The target was DNA-binding protein HU-alpha (Modular protein) from Vibrio.

Target sequence: MAVFNIRYLDKERNTLKSETVYMRSLAAAKASATTHATENTFKIEISDVVDKPLTFRYATGKWDEEEKPTLEQGKEMNRKELVDHIAEEVDITKKEADAALKAIIEGITTTLADGDDVTLVDFGTFKITHRAAREGRNPKTGEPLQIAASKSPTFKAGKKLKEALNP

Starting minibinder sequence: GIKTIEVDLERLTEEEMRRLVRILQEMLEGEGEYRITFKNPGREPFSLIAPLYRVLRRDSIEAALRALREWLRRYRRRVRRRRQ

Computed backbone of the complex, before any changes:
Amino acid sequence: MAVFNIRYLDKERNTLKSETVYMRSLAAAKASATTHATENTFKIEISDVVDKPLTFRYATGKWDEEEKPTLEQGKEMNRKELVDHIAEEVDITKKEADAALKAIIEGITTTLADGDDVTLVDFGTFKITHRAAREGRNPKTGEPLQIAASKSPTFKAGKKLKEALNP
Amino acid sequence: GIKTIEVDLERLTEEEMRRLVRILQEMLEGEGEYRITFKNPGREPFSLIAPLYRVLRRDSIEAALRALREWLRRYRRRVRRRRQ
Repeated sequence: MAVFNIRYLDKERNTLKSETVYMRSLAAAKASATTHATENTFKIEISDVVDKPLTFRYATGKWDEEEKPTLEQGKEMNRKELVDHIAEEVDITKKEADAALKAIIEGITTTLADGDDVTLVDFGTFKITHRAAREGRNPKTGEPLQIAASKSPTFKAGKKLKEALNP
Repeated sequence: GIKTIEVDLERLTEEEMRRLVRILQEMLEGEGEYRITFKNPGREPFSLIAPLYRVLRRDSIEAALRALREWLRRYRRRVRRRRQ
């Protein structure tokens, strides 16, 4: 007999319900999870009494040991994973976490657009790099032309963040 | 058969808290199969189980009830903040 924790997730990785079961084996917990999955269940996760992962499956798949990260390359994939992390760590919904992340991004964007820096202590500083206006030459005609001043956003990592990368 | 309880951590009464702690104690005694279903989203309900098990093993039902009340107080405060 052992304690198993079972979590039922939808496609957006929101928890639909959570169960703690006391059963003879992991196989019994797997059978119970399959029977008690809700209609919107996309993924089922089973962990031990201290919430250490044991196994998982997708609604249409087989049981597996531990989910490995998906290596999909793209800004939206990384954002979704960050939203999931925020929701879990802060114990809020994914909708709330996404709204908070949007507000952070928008706050940084508008502040930089206004000409001010954004400093996050122990993380780094978002700032604008200025390129001065200068004179150049039209590469097609050779005639003088004006190259307008421009602004580029930059990030300067703080010491604590740099140390996390190179302990 | 399997003994089943449904738990809503936002609306758990004192009587229901005692029933939950008793079920956890029965599970420690090794009799039968049990299912506790939480109506609350997230992994947070799982953080409740191991600490209460430790208290039940080393102390008393009353100590486990005190630990559960404190955990619920903090949990309900967090939930209320998320709804504002």

No binder described here was made or tested; all structures and binding effects are computed predictions.

## Candidate 1

Y34K and A67E were assessed together, and the binder was predicted to fall far short of the starting design, which served as the first reference. On the binder's second strand, Y34 had rested against target Y22 and shared a backbone hydrogen bond with it. Lysine kept the bond but lost the packing, and binder M27 lost its own hydrogen bond to Y22. Position 67, in the third helix, had no stable target contact in either form. Losing the aromatic ring may have mattered, but the mutations were not separated.

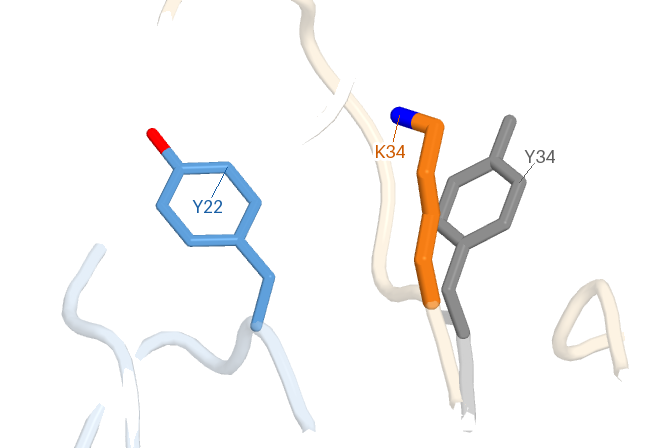
Y34K beside target Y22, with the old side chain in gray, the new one in orange and the target in blue. Each close-up shows one of several predicted models, with close polar atoms joined by dashes; the text counts only contacts that most of the models share.

## Candidate 2

Binding was modelled for F38S, which hurt it severely. F38, also on the second strand, had paired its backbone with target S18 and packed against that residue. With serine, the binder could not be placed reliably on the target. This suggested that the large hydrophobic ring helped support the strand pairing.

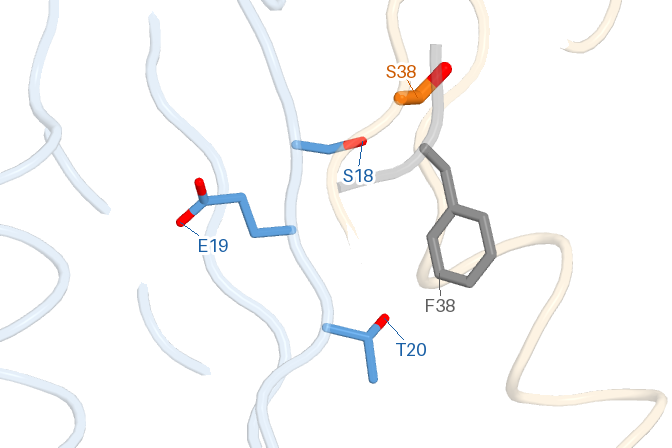
F38S with target S18, E19 and T20.

## Candidate 3

The predicted verdict on E33M with R43Y was worse binding. In the binder's second helix, R43 had formed salt bridges with target E45, D51 and E88, whereas tyrosine found no lasting contact. Methionine at loop position 33 kept the packing against target M23 and also reached M1. The lost charge pairing plausibly outweighed that added contact, although neither mutation was tried alone.

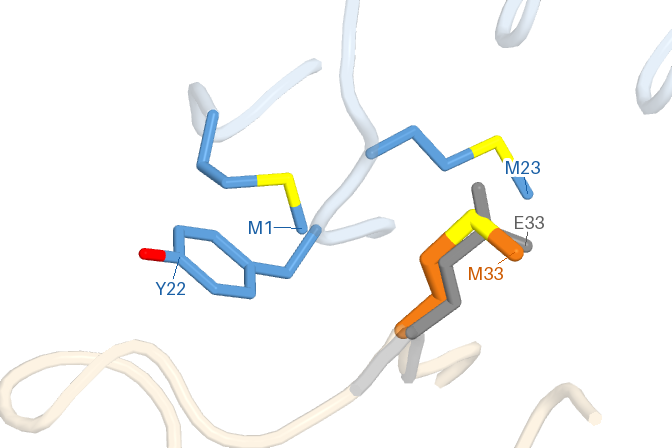
E33M near target M1, Y22 and M23, with the old binder superimposed on the new pose.

## Candidate 4

Predicted affinity for R35E was severely compromised. From the second strand, R35 had lain against target E19, V21 and H36 and hydrogen-bonded to S32 and H36. The glutamate variant yielded no dependable pose. A shorter, negative side chain would probably struggle to reach those partners and be repelled by target E19.

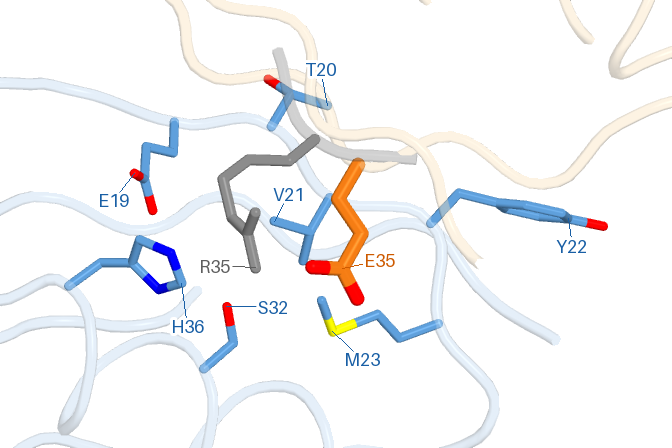
R35E overlaid on the earlier pose, near target E19, V21, S32 and H36.

## Candidate 5

With R35N and F38Q, the modelled binder greatly underperformed the reference. No convincing arrangement of the complex emerged. Asparagine lacked the reach and charge that arginine had offered near target E19 and H36, while glutamine replaced the ring beside target S18 with a polar group. Both strand positions had already appeared sensitive, so either mutation could have been responsible.

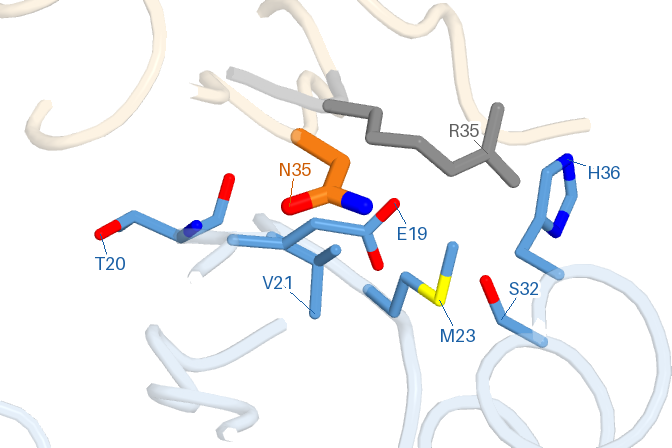
R35N overlaid on the earlier pose, near target E19, V21, S32 and H36.

## Candidate 6

F38D was evaluated next and did great harm to predicted binding. Aspartate preserved the backbone hydrogen bond with target S18 but not the packing. The binder shifted, and its G42 lost a hydrogen bond to S18. As with serine, a small polar side chain seemed a poor substitute for phenylalanine, even with the backbone bond intact.

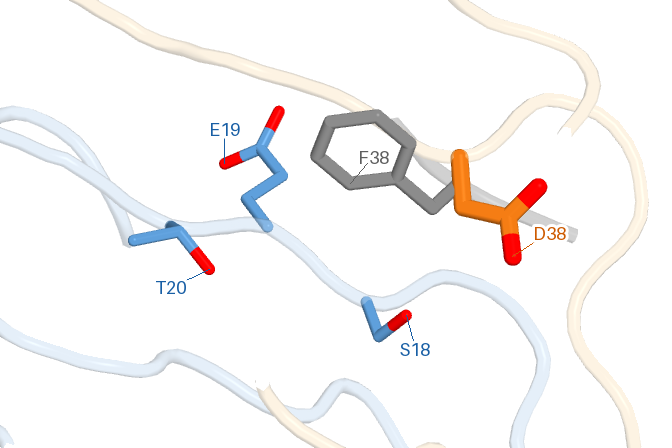
F38D with target S18, E19 and T20.

## Candidate 7

For Y53F, the computed verdict was steady binding. In the second helix, Y53 had packed against target V3, and phenylalanine touched both V3 and V49. The hydroxyl appeared dispensable beside these nonpolar valines, but removing it brought no clear benefit, so the mutation was not kept.

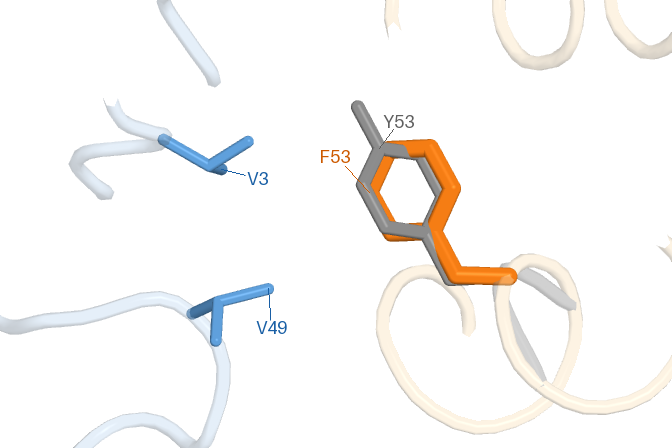
Y53F near target V3 and V49, with the old binder superimposed on the new pose.

## Candidate 8

Expected affinity improved with I2V and G32V, both in binder loops. I2 had only grazed target M23, whereas valine packed against it. Position 32 stayed in marginal contact with target M1 and Y22. Binder E33 gained a hydrogen bond to the backbone of target R24, while Y34 lost its packing against target Y22 and R35 its bond to target S32. A closer fit around M23 may have helped, though neither mutation could be credited alone. This candidate became the reference.

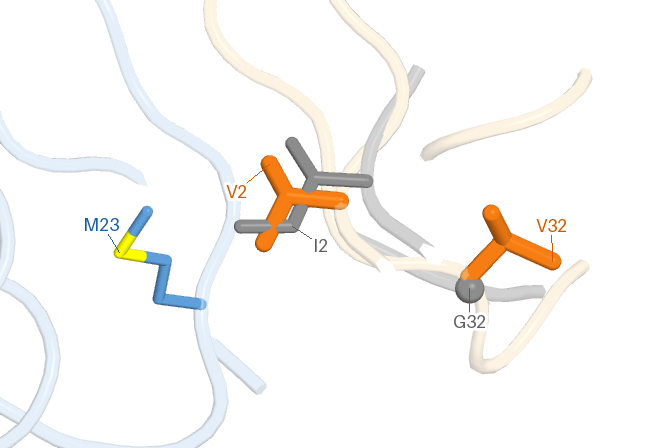
G32V and I2V, shown with target M23.

## Candidate 9

On assessment of P51E, the binder was predicted to outperform the reference. Neither residue at this second-helix position made a stable target contact, although packing against target V49 passed from binder A50 to Y53. Proline constrains the backbone and lacks an amide hydrogen, so replacing it may have let the helix settle differently. The contacts alone did not explain the gain. P51E was carried forward.

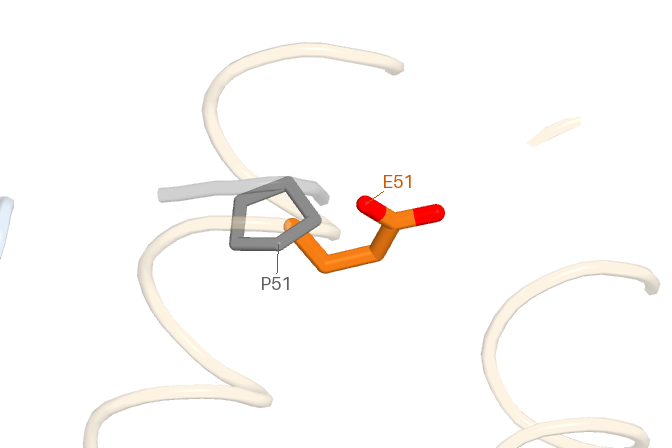
P51E, with the old binder superimposed on the new pose and no target residue near enough to draw.

## Candidate 10

Binding was computed for N40D, which neither helped nor hurt. This loop position only brushed target S18 as either asparagine or aspartate, so the added charge apparently had little to act on. The reference was unchanged.

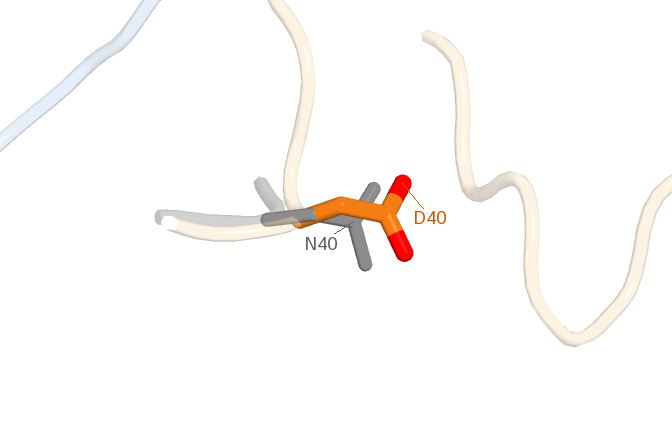
N40D, with no target residue near enough to draw.

## Candidate 11

The verdict on E29Y was that predicted binding held steady. Like the glutamate before it, the tyrosine in this loop scarcely reached target Y22. Other contacts were exchanged: binder F38 gained packing against target T20, for example, while M27 lost its hydrogen bond to target Y22. Simply placing one aromatic residue near another brought no evident advantage, and the mutation was dropped.

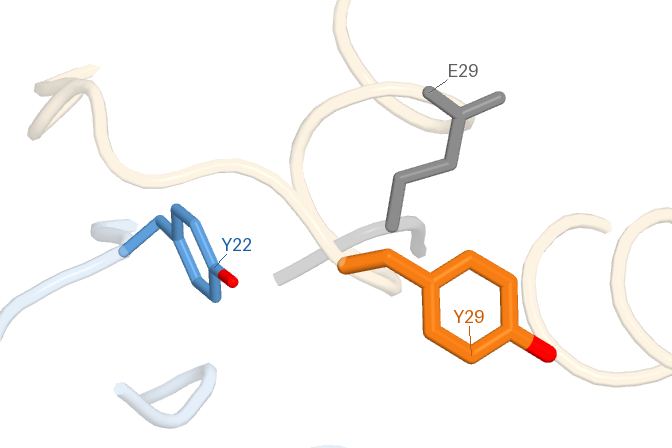
E29Y with target Y22.

## Candidate 12

Modelled affinity for Y34F was compromised. In the current reference, Y34 again packed against target Y22. Phenylalanine, like lysine earlier, retained only the backbone hydrogen bond. An aromatic ring alone therefore seemed insufficient here. The hydroxyl may have helped position the ring, although no target hydrogen bond was seen for it. Tyrosine stayed.

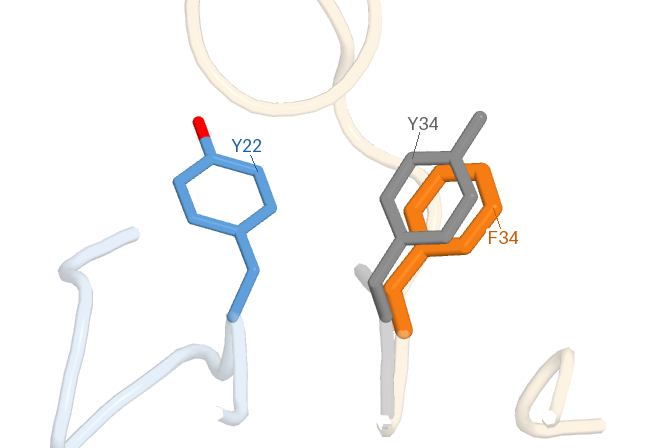
Y34F with target Y22.

## Candidate 13

F46E and R78S were assessed as a pair, and the binder was predicted to perform far below the reference. From the second helix, F46 had covered target N5, R7, S18 and D51. Glutamate made a salt bridge with R7, but lost the packing against R7 and S18 and brought its negative charge close to D51. In the third helix, R78S removed a salt bridge with target D91. Lost packing, repulsion and the broken charge pair could each have contributed.

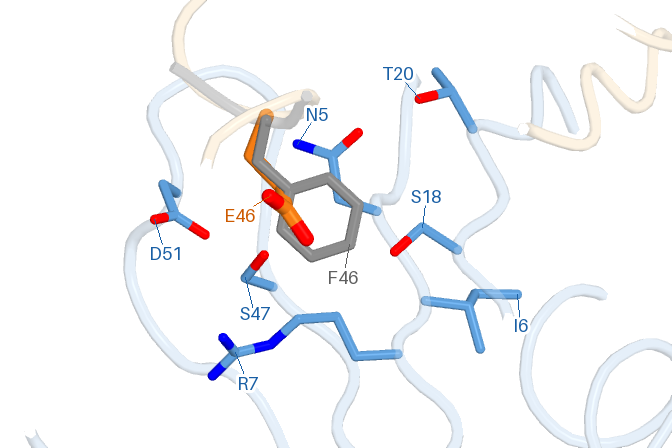
F46E among target residues including N5, R7, S18 and D51.

## Candidate 14

Binding was evaluated for Y53L with L72Q, which together were predicted to help. Leucine only skimmed target V3 and V49, where tyrosine had packed, and position 72 in the third helix had no lasting target contact before or after. Binder E33 gained packing against target M1, and F38 replaced I49 against target T20. The smaller residue at position 53 may have let the binder reseat, but an indirect effect of L72Q was also possible. Both mutations entered the reference.

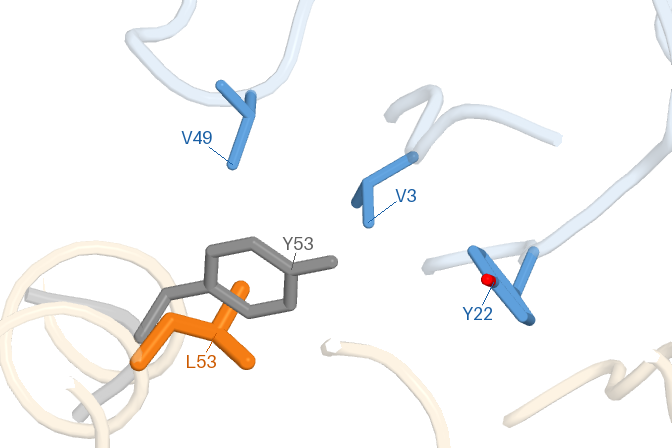
Y53L with target V3, Y22 and V49.

## Candidate 15

For F38S with P41A, the modelled verdict was much worse binding. Serine held the backbone hydrogen bond with target S18 but gave up the packing across S18, E19 and T20. In the following loop, alanine contacted target T15 as proline had. F38S was the likelier cause, since it had been highly damaging alone in the starting design.

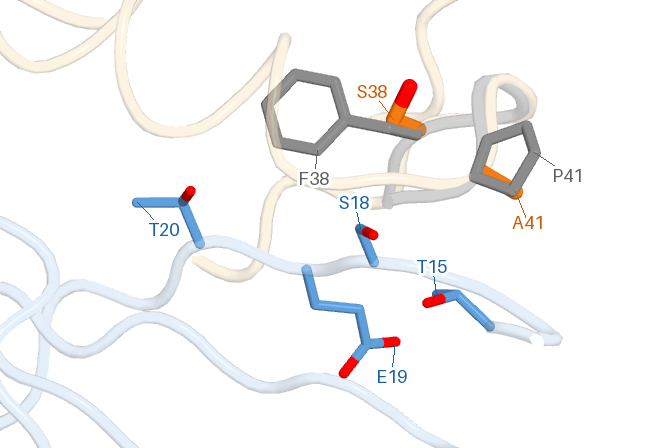
F38S and P41A with target T15, S18, E19 and T20.

## Candidate 16

Predicted affinity was compromised by V2W with R43W. W2 kept the contact with target M23 and extended to S32. W43 lost the salt bridges to target E45 and D51 and made only glancing contact with S18. As in candidate 3, binder E44 picked up a salt bridge with target R7. Both results suggested that an aromatic ring could not replace arginine here, although each involved a second mutation. Neither tryptophan was kept.

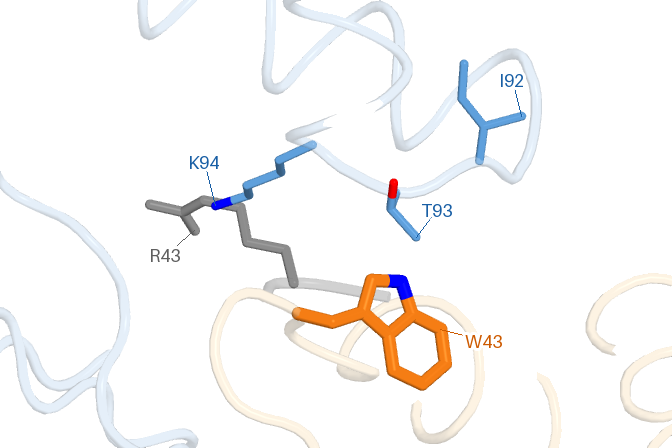
R43W with target I92, T93 and K94, the old binder superimposed on the new pose.

## The final design

Candidate 14 was the best overall. It carried I2V, G32V, P51E, Y53L and L72Q, and was predicted to bind far better than the starting design, with a confidently modelled interface.

Final sequence: GVKTIEVDLERLTEEEMRRLVRILQEMLEGEVEYRITFKNPGREPFSLIAELLRVLRRDSIEAALRALREWQRRYRRRVRRRRQ

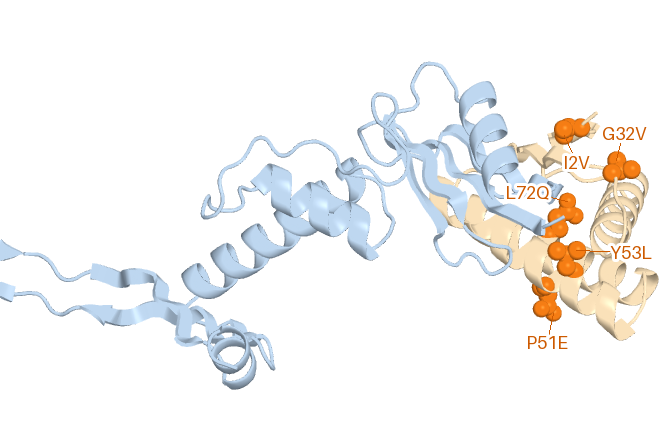
The final complex, with the target in pale blue, the binder in pale orange and the side chains that differ from the start as orange spheres.

## What the predictions favored

The predictions favored a binder strand whose backbone paired through Y34, I36 and F38 with target Y22, T20 and S18. Its side chains mattered too: tyrosine at 34 against target Y22, a long, positive arginine at 35 reaching target E19 and H36, and hydrophobic phenylalanine at 38. In the second helix, they favored arginine at 43 for target E45 and D51, and phenylalanine at 46 across target N5, R7, S18 and D51, though that evidence came from paired mutations.

The predicted gains arose outside this core, from valines at binder positions 2 and 32 together, glutamate in place of proline at 51, and leucine at 53 combined with glutamine at 72. On the same evidence, the choices to avoid were small or polar residues at 38, charge reversal at 35, replacement of tyrosine at 34 and, less certainly, aromatics at 43 or an acid at 46.